# Shaping a minibinder for a PilZ domain-containing protein

The target is a PilZ domain-containing protein from Gammaproteobacteria.

Target sequence: MTTRQPIQRKVARRHLIYYLRVFDQDSGDLLGNLVDISEHGIMLVSDRELPEDKIFHLRMLLPETVDGSRDVEFSAKSRWCGNDTNPDFFDTGFELIEPSQEFLAALDRLLEGYMFNH

Starting minibinder: MDAIFEDIAEFSPTELKIILDRAAYDIKKGEKNDDYEMEIAYFILEKLGMSIEEFKKYIEEIKQ

In silico complex, binder last:
Amino acid sequence: MTTRQPIQRKVARRHLIYYLRVFDQDSGDLLGNLVDISEHGIMLVSDRELPEDKIFHLRMLLPETVDGSRDVEFSAKSRWCGNDTNPDFFDTGFELIEPSQEFLAALDRLLEGYMFNH
Amino acid sequence: MDAIFEDIAEFSPTELKIILDRAAYDIKKGEKNDDYEMEIAYFILEKLGMSIEEFKKYIEEIKQ
Repeated sequence: MTTRQPIQRKVARRHLIYYLRVFDQDSGDLLGNLVDISEHGIMLVSDRELPEDKIFHLRMLLPETVDGSRDVEFSAKSRWCGNDTNPDFFDTGFELIEPSQEFLAALDRLLEGYMFNH
Repeated sequence: MDAIFEDIAEFSPTELKIILDRAAYDIKKGEKNDDYEMEIAYFILEKLGMSIEEFKKYIEEIKQ
């Protein structure tokens, strides 16, 4: 399998093209939909509040297969949760915990394919 | 592109509304949307049974 070095990139704002589903691996439930991602963290939107300062083991579905897998697993710690611009929704910011090379490769592919705000 | 639409087709109404709401907010702010982003939004409108006129009204009602 090809291994890539971590990529230092400007975090680009992601547009609405799609919101990848992110699941809690322990429960199997949909935790939220991805609205922002970088090598440092992610932001999810959900219809309910999420606890802050909690470590989640997550699984994110990818728009296409990367290295033989349609998803990536990773751990992240919730840092804040607040109301979205729409009061029916909540935004939660997470800090990535020791992201794997597989995750970083998937991130690189996502950023290459969806850098719409250049 | 087809894979993205296949995934979204299985989203719950709540998930579809989240995506649509983000698009509506961007339009209200005056941000340019490319053809692909609009194609996704129209697909979601069809899935939700929302007309384009209802969507335009929704956008007008958003407060910034």

All structures and binding outcomes here are computed, not measured.

## Helix 2 and the loop leading into it

Step 1. We need a binder at least as good as the incumbent, the best design so far, which for now is the starting sequence. Does F11H/E15M clear that bar?

Result: No, it is predicted to fall short. In the incumbent, binder Phe11 lies against target Arg21, while binder Glu15 forms a salt bridge with that arginine, touches target Leu30 and hydrogen-bonds to target Asn33. The variant has no reliable modelled pose. Methionine cannot replace the salt bridge, a plausible cost, but either mutation could be responsible.

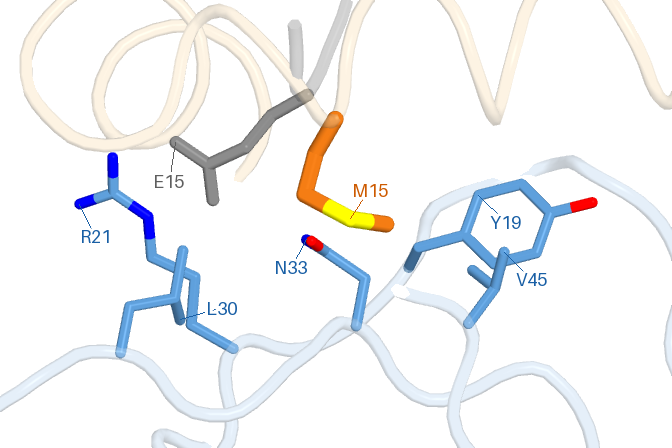
E15M overlaid on the incumbent's pose, with the old side chain in gray, the new one in orange and target residues, including Arg21, Leu30 and Asn33, in blue. Throughout, dashed lines are the polar contacts of just the one model drawn; the text follows the consensus of the predictions, so the two can differ.

Step 2. Claim: the D21V variant and the incumbent bind about equally. True or false?

Result: False; the variant is predicted to bind worse. Binder Asp21 sits near the like charge of target Asp84, but it also hydrogen-bonds to target Asn86 and rests against target Phe89. With valine, the binder cannot be placed with confidence. The polar contact may be worth more than relief from the repulsion.

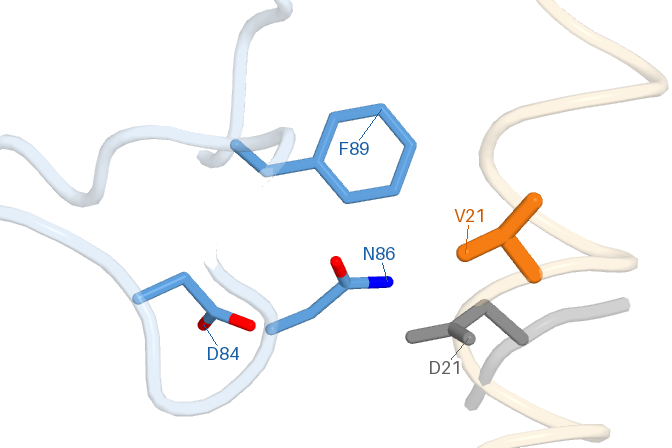
D21V beside target Asp84, Asn86 and Phe89.

Step 3. Is complex formation favoured or disfavoured by E15I/I18F?

Result: Disfavoured, in the prediction. Isoleucine removes the charge that binder Glu15 offers target Arg21, and phenylalanine adds bulk where binder Ile18 fits against target Val45 and Phe89. No dependable pose emerges, so lost charge pairing and crowding both remain possible causes.

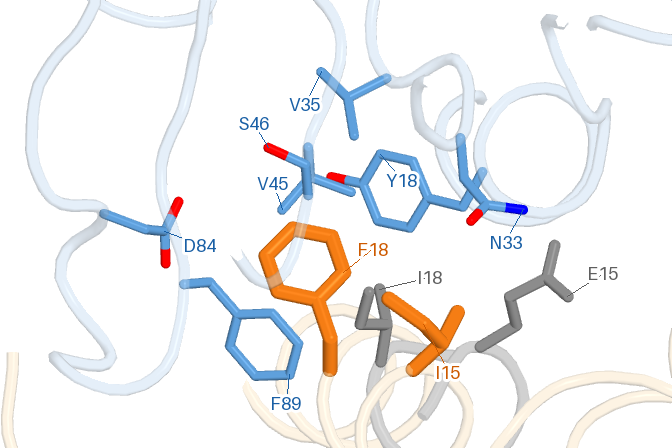
I18F and E15I among target residues including Asn33, Val35, Val45 and Phe89.

Step 4. Does the R22M variant lose or gain affinity relative to the incumbent?

Result: It loses predicted affinity. Binder Arg22 does two jobs, lying along target Tyr19 and Val35 and forming salt bridges with target Asp84 and Asp91. Methionine is long and flexible but has no charge to offer those acids. That is the likely problem, although the variant's pose is uncertain.

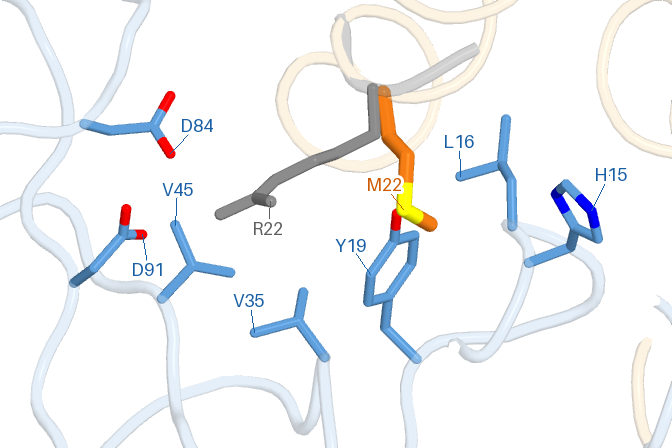
R22M overlaid on the incumbent's pose, near target Tyr19, Val35, Asp84 and Asp91.

Step 5. Does F11A/I19K make this binder stickier?

Result: No, it is modelled as less sticky. Alanine strips away the binder ring that meets target Arg21, while lysine puts a charge where binder Ile19 leans on target Tyr19. Either could spoil the packing, and there is no trustworthy structure to show how.

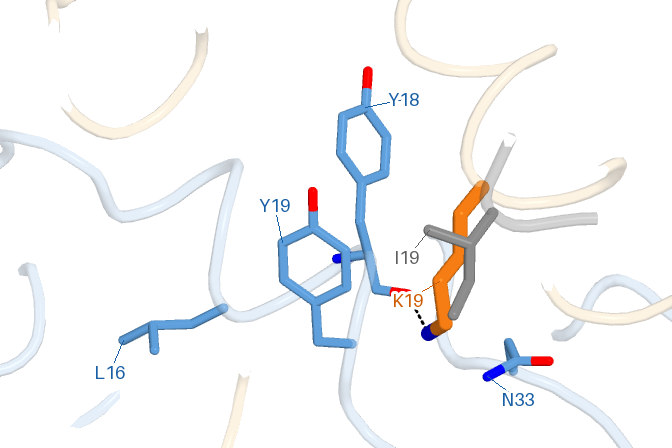
I19K with target Leu16, Tyr18, Tyr19 and Asn33.

Step 6. Is the I19Y variant a stronger binder?

Result: No, it is predicted to bind about as well, and the incumbent stays. The binder shifts, and its new tyrosine meets target Tyr18 where isoleucine met target Tyr19. Binder Ile4 leaves target Tyr18, and target Arg13 loses both its salt bridge to binder Glu31 and its unfavourable closeness to binder Lys29. These gains and losses may roughly cancel.

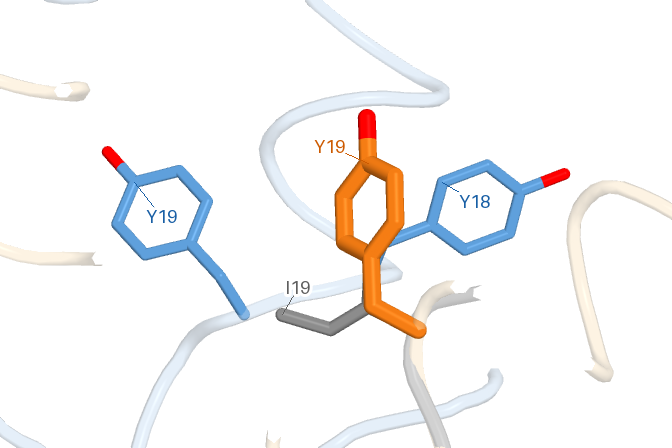
I19Y beside target Tyr18 and Tyr19, with the old binder overlaid on the new pose.

Step 7. Does R22L clear the bar of at least matching the incumbent?

Result: No, its computed binding falls short. Leucine is hydrophobic enough for target Tyr19 and Val35, but cannot replace binder Arg22's salt bridges to target Asp84 and Asp91. As with methionine, the pose is unresolved, and the inference is that packing alone is not enough here.

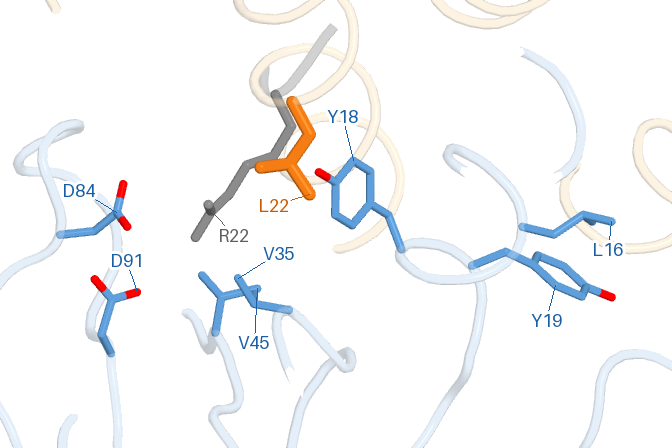
R22L near target Tyr19, Val35, Asp84 and Asp91.

Step 8. Claim: the F11Y variant and the incumbent bind about equally. True or false?

Result: False; the variant is predicted to bind better and becomes the incumbent. Binder Tyr11 keeps the ring against target Arg21 and adds a hydrogen bond to the backbone of target Tyr19. Tyrosine differs from phenylalanine by just a hydroxyl, so that bond probably explains the gain. Elsewhere, target Arg13 parts from binder Lys29 and Glu31, removing a repulsion and a salt bridge together.

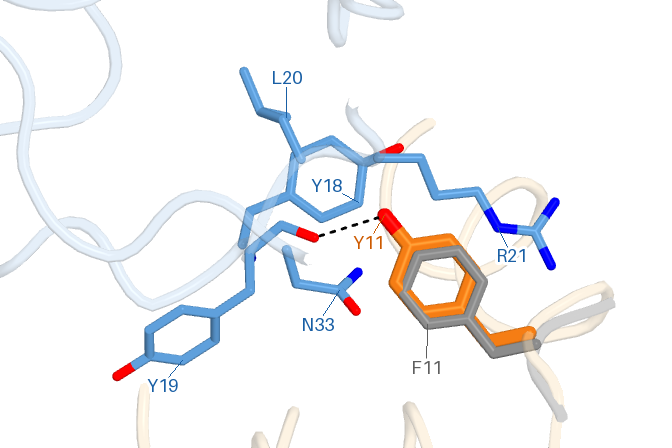
F11Y alongside target residues including Tyr19, Leu20 and Arg21.

## The hydrophobic face of helix 2 and its flanking loops

Step 9. Does I19V/D34E favour or disfavour complex formation?

Result: It is expected to disfavour it. Binder Ile19 packs against target Tyr19, whereas the shorter valine only grazes target Ile17 and Tyr19. Binder Glu34 does not keep the faint contact that aspartate makes with target Arg13. As the pose shifts, binder Glu15 loses its hydrogen bond to target Asn33, while binder Tyr58 gains one to target Asn86. Looser packing may contribute, but neither mutation is tested alone.

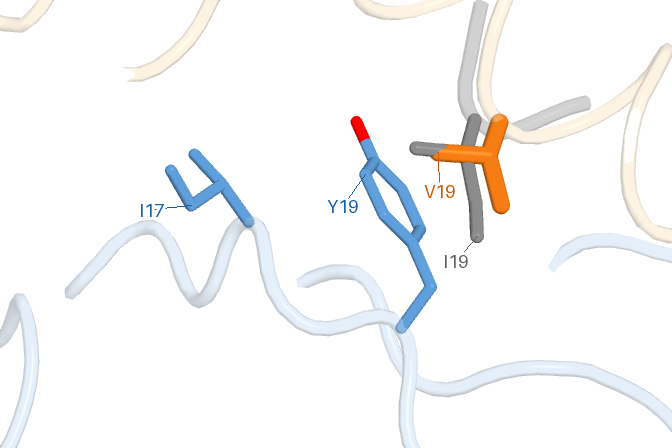
I19V next to target Ile17 and Tyr19.

Step 10. Compared with the incumbent, does I18W/D34E gain or lose affinity?

Result: It is predicted to lose affinity. Binder Trp18 keeps isoleucine's contacts with target Val45 and Phe89 and also reaches target Asn33. However, the binder moves, and its Arg22 loses both the packing against target Val35 and the salt bridge to target Asp91. The large ring may be disturbing its neighbour, though binder Glu34, again without a lasting contact, could share the blame.

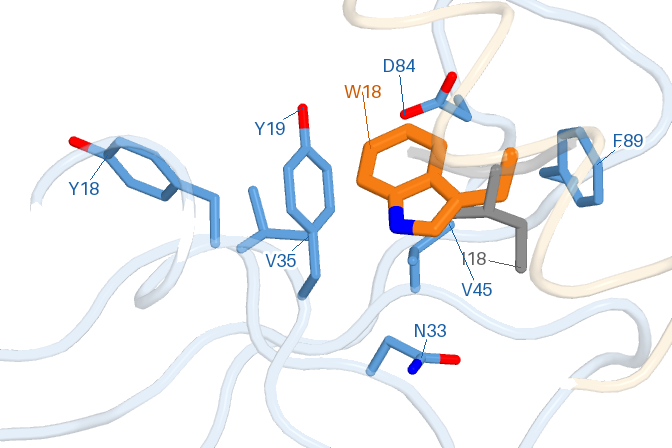
I18W amid target residues including Asn33, Val35, Val45 and Phe89.

Step 11. Does K17F make the binder stickier to the target?

Result: Yes, it is modelled as stickier, and K17F joins F11Y in the incumbent. Binder Lys17 only brushes target Phe89, while phenylalanine packs against it. An aromatic ring plausibly covers that nonpolar surface better than a charged, flexible chain. The pose also adjusts: binder Glu37 gains a hydrogen bond to target His15, and binder Arg22 comes off target Tyr19.

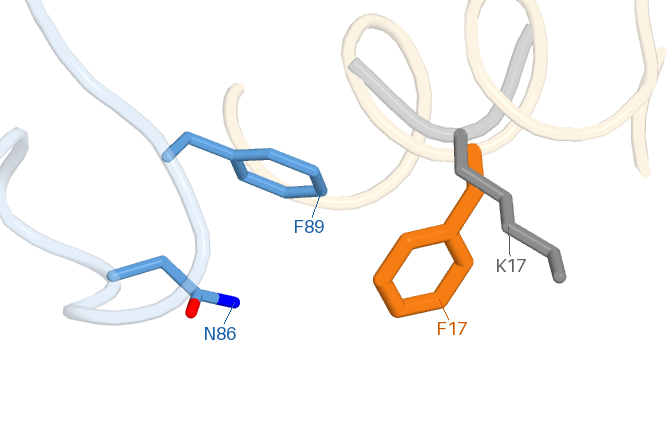
K17F beside target Asn86 and Phe89.

Step 12. Is the Y11E variant a stronger binder?

Result: No, it is predicted to be far weaker. Glutamate might seem a natural partner for target Arg21, but it gives up the ring that binder Tyr11 lays against that residue, along with the hydroxyl suited to bonding with the backbone of target Tyr19. No convincing pose is found. Shape and reach seem to matter more here than opposite charge.

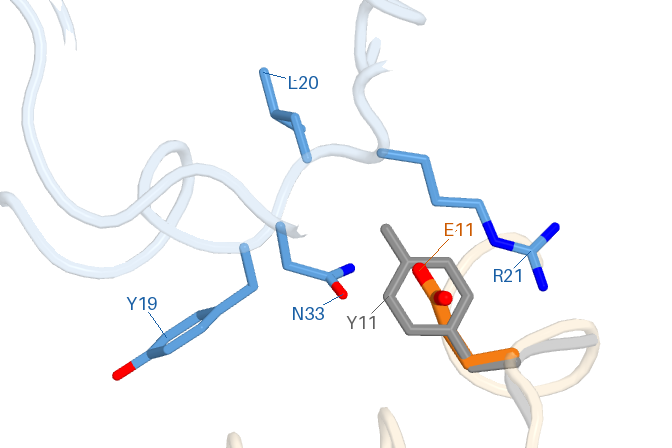
Y11E overlaid on the incumbent's pose, with target Tyr19, Leu20, Arg21 and Asn33.

## The rim and the central salt bridges

Step 13. We want a binder no worse than the incumbent. Does Y36F qualify?

Result: Yes, it matches the incumbent in predicted binding, though it is not carried forward. Binder Tyr36 has no consistent target contact, and phenylalanine only skims target Ala12. Binder Tyr25 also picks up packing against target Asn86. The hydroxyl at binder position 36 appears to contribute little.

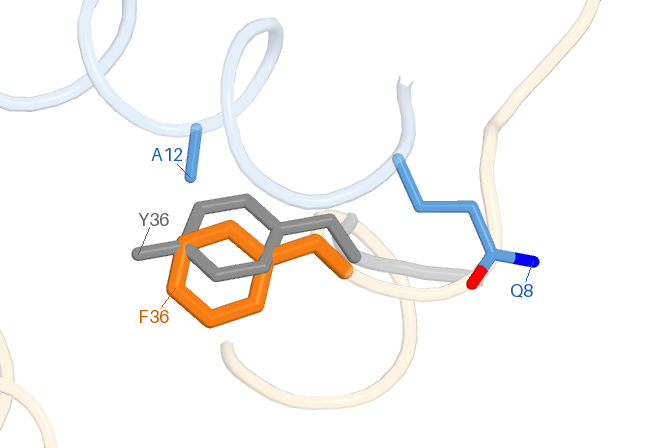
Y36F near target Gln8 and Ala12, with the old binder overlaid on the new pose.

Step 14. Claim: the I19L/R22W variant binds about as well as the incumbent. True or false?

Result: False; its computed binding is far worse. Binder Leu19 contacts target Tyr18 as well as Tyr19. Binder Trp22 also meets target Tyr19, but arginine's contact with target Val35 and salt bridges to target Asp84 and Asp91 are gone. In the shifted pose, binder helix 1 gains contacts with target Ile17 and Tyr18, while binder Glu37 leaves target His15. Given steps 4 and 7, losing arginine is the likelier cause, although leucine may contribute.

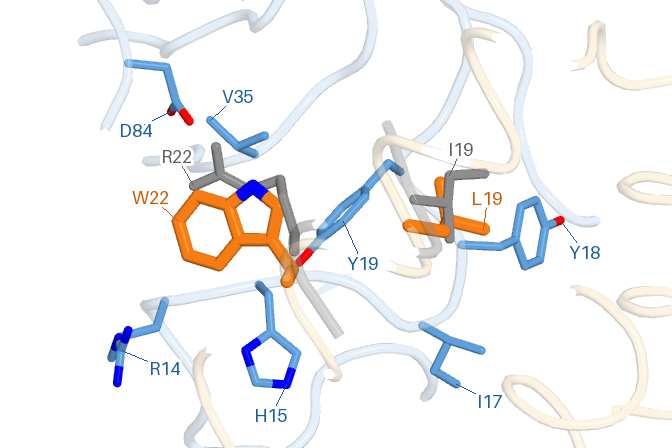
R22W and I19L with target residues including Tyr18, Tyr19, Val35 and Asp84.

Step 15. Is complex formation favoured or disfavoured by Y58A?

Result: Disfavoured, according to the prediction. Binder Tyr58, on helix 4, makes only a glancing contact with target Asn86, and alanine makes none that lasts. The binder repositions, its Arg22 regaining target Tyr19 and its Glu37 losing the hydrogen bond to target His15. These contacts do not clearly explain the result; the tyrosine may help support the binder's own fold.

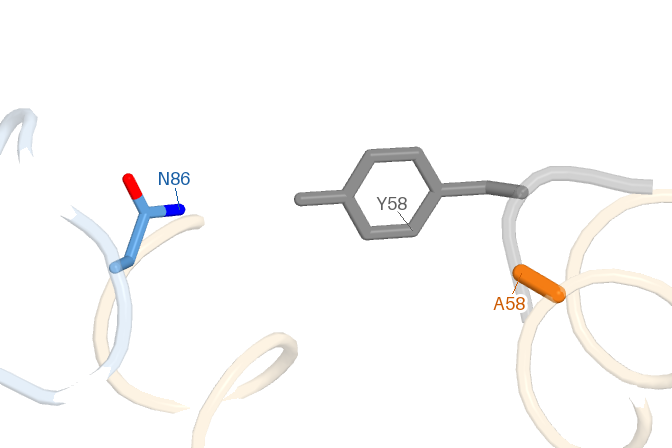
Y58A beside target Asn86.

Step 16. Does E15T bring a loss or a gain in affinity?

Result: A large predicted loss. Binder Glu15 lies against target Arg21, Leu30 and Asn33, forming a salt bridge with the arginine and a hydrogen bond with the asparagine. The threonine variant yields no credible pose. This single mutation supports what steps 1 and 3 suggest: the site probably needs both reach and negative charge.

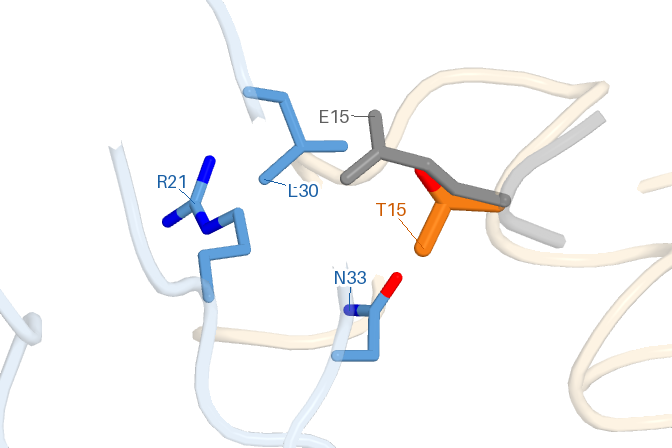
E15T with target Arg21, Leu30 and Asn33.

## The middle loop and helices 1 and 3

Step 17. Does E31Y make this binder stickier?

Result: No, it is expected to be about equally sticky, so the incumbent stands. Although the pose moves, neither glutamate nor tyrosine at binder position 31 holds a contact with the target. The starting design's salt bridge to target Arg13 is already absent, so there is presumably little to lose.

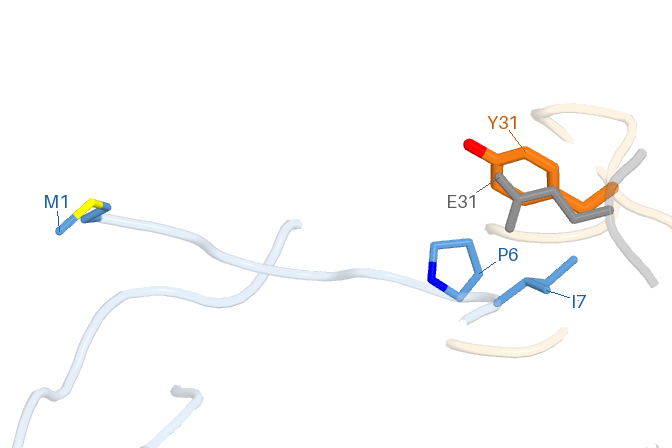
E31Y with target Met1, Pro6 and Ile7.

Step 18. Is the D7M/A41I variant a stronger binder?

Result: Yes, it is predicted to be stronger, and both mutations are kept. Binder Asp7's salt bridge to target Arg70 gives way to methionine packing against target Leu20 and Pro63. Binder position 41 has no stable target contact before or after. Binder Ile4, Arg22 and Ile40 gain packing against target Pro63, Tyr19 and Leu16 respectively, while binder Glu37 loses its hold on target His15. Methionine suits its nonpolar patch, but Ile41 might help by settling helix 3, so the credit belongs to the pair.

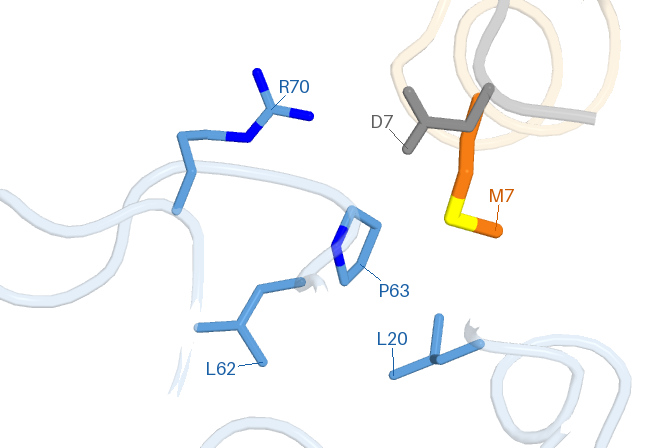
D7M among target Leu20, Leu62, Pro63 and Arg70.

## The whole interface

The best design overall carries D7M/F11Y/K17F/A41I. It is predicted to bind far better than the start, with a confidently modelled interface.

Final sequence: MDAIFEMIAEYSPTELFIILDRAAYDIKKGEKNDDYEMEIIYFILEKLGMSIEEFKKYIEEIKQ

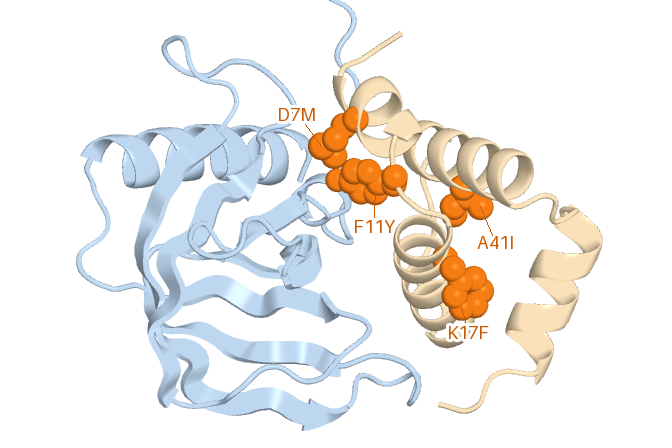
The final complex, with the target in pale blue, the binder in pale orange and side chains that differ from the start as orange spheres.

So what does this target want? The predictions favour two charged anchors on binder helix 2: Glu15 facing target Arg21 and Asn33, and Arg22 facing target Asp84 and Asp91. They also prefer Asp21 to valine on the binder, probably for its hydrogen bond to target Asn86. At binder position 11 they favour tyrosine, which both covers target Arg21 and bonds to the backbone of target Tyr19.

Around these polar contacts, the predictions favour well-fitted hydrophobic side chains: binder Phe17 on target Phe89, binder Ile18 on target Val45 and Phe89, and binder Ile19 on target Tyr19, with tyrosine a tolerated replacement for Ile19 in the starting design. Binder Met7, against target Leu20 and Pro63, is favoured in combination with binder Ile41. Binder Tyr58 is worth keeping despite its slight contact, while binder positions 31 and 36 accept the swaps tried.

The clearest things to avoid, as modelled, are removing the charge at binder position 15 or 22 and trading the ring at 11 for an acid. Larger rings at binder position 18, and lysine or valine at 19, also look unfavourable, though that evidence comes only from paired mutations.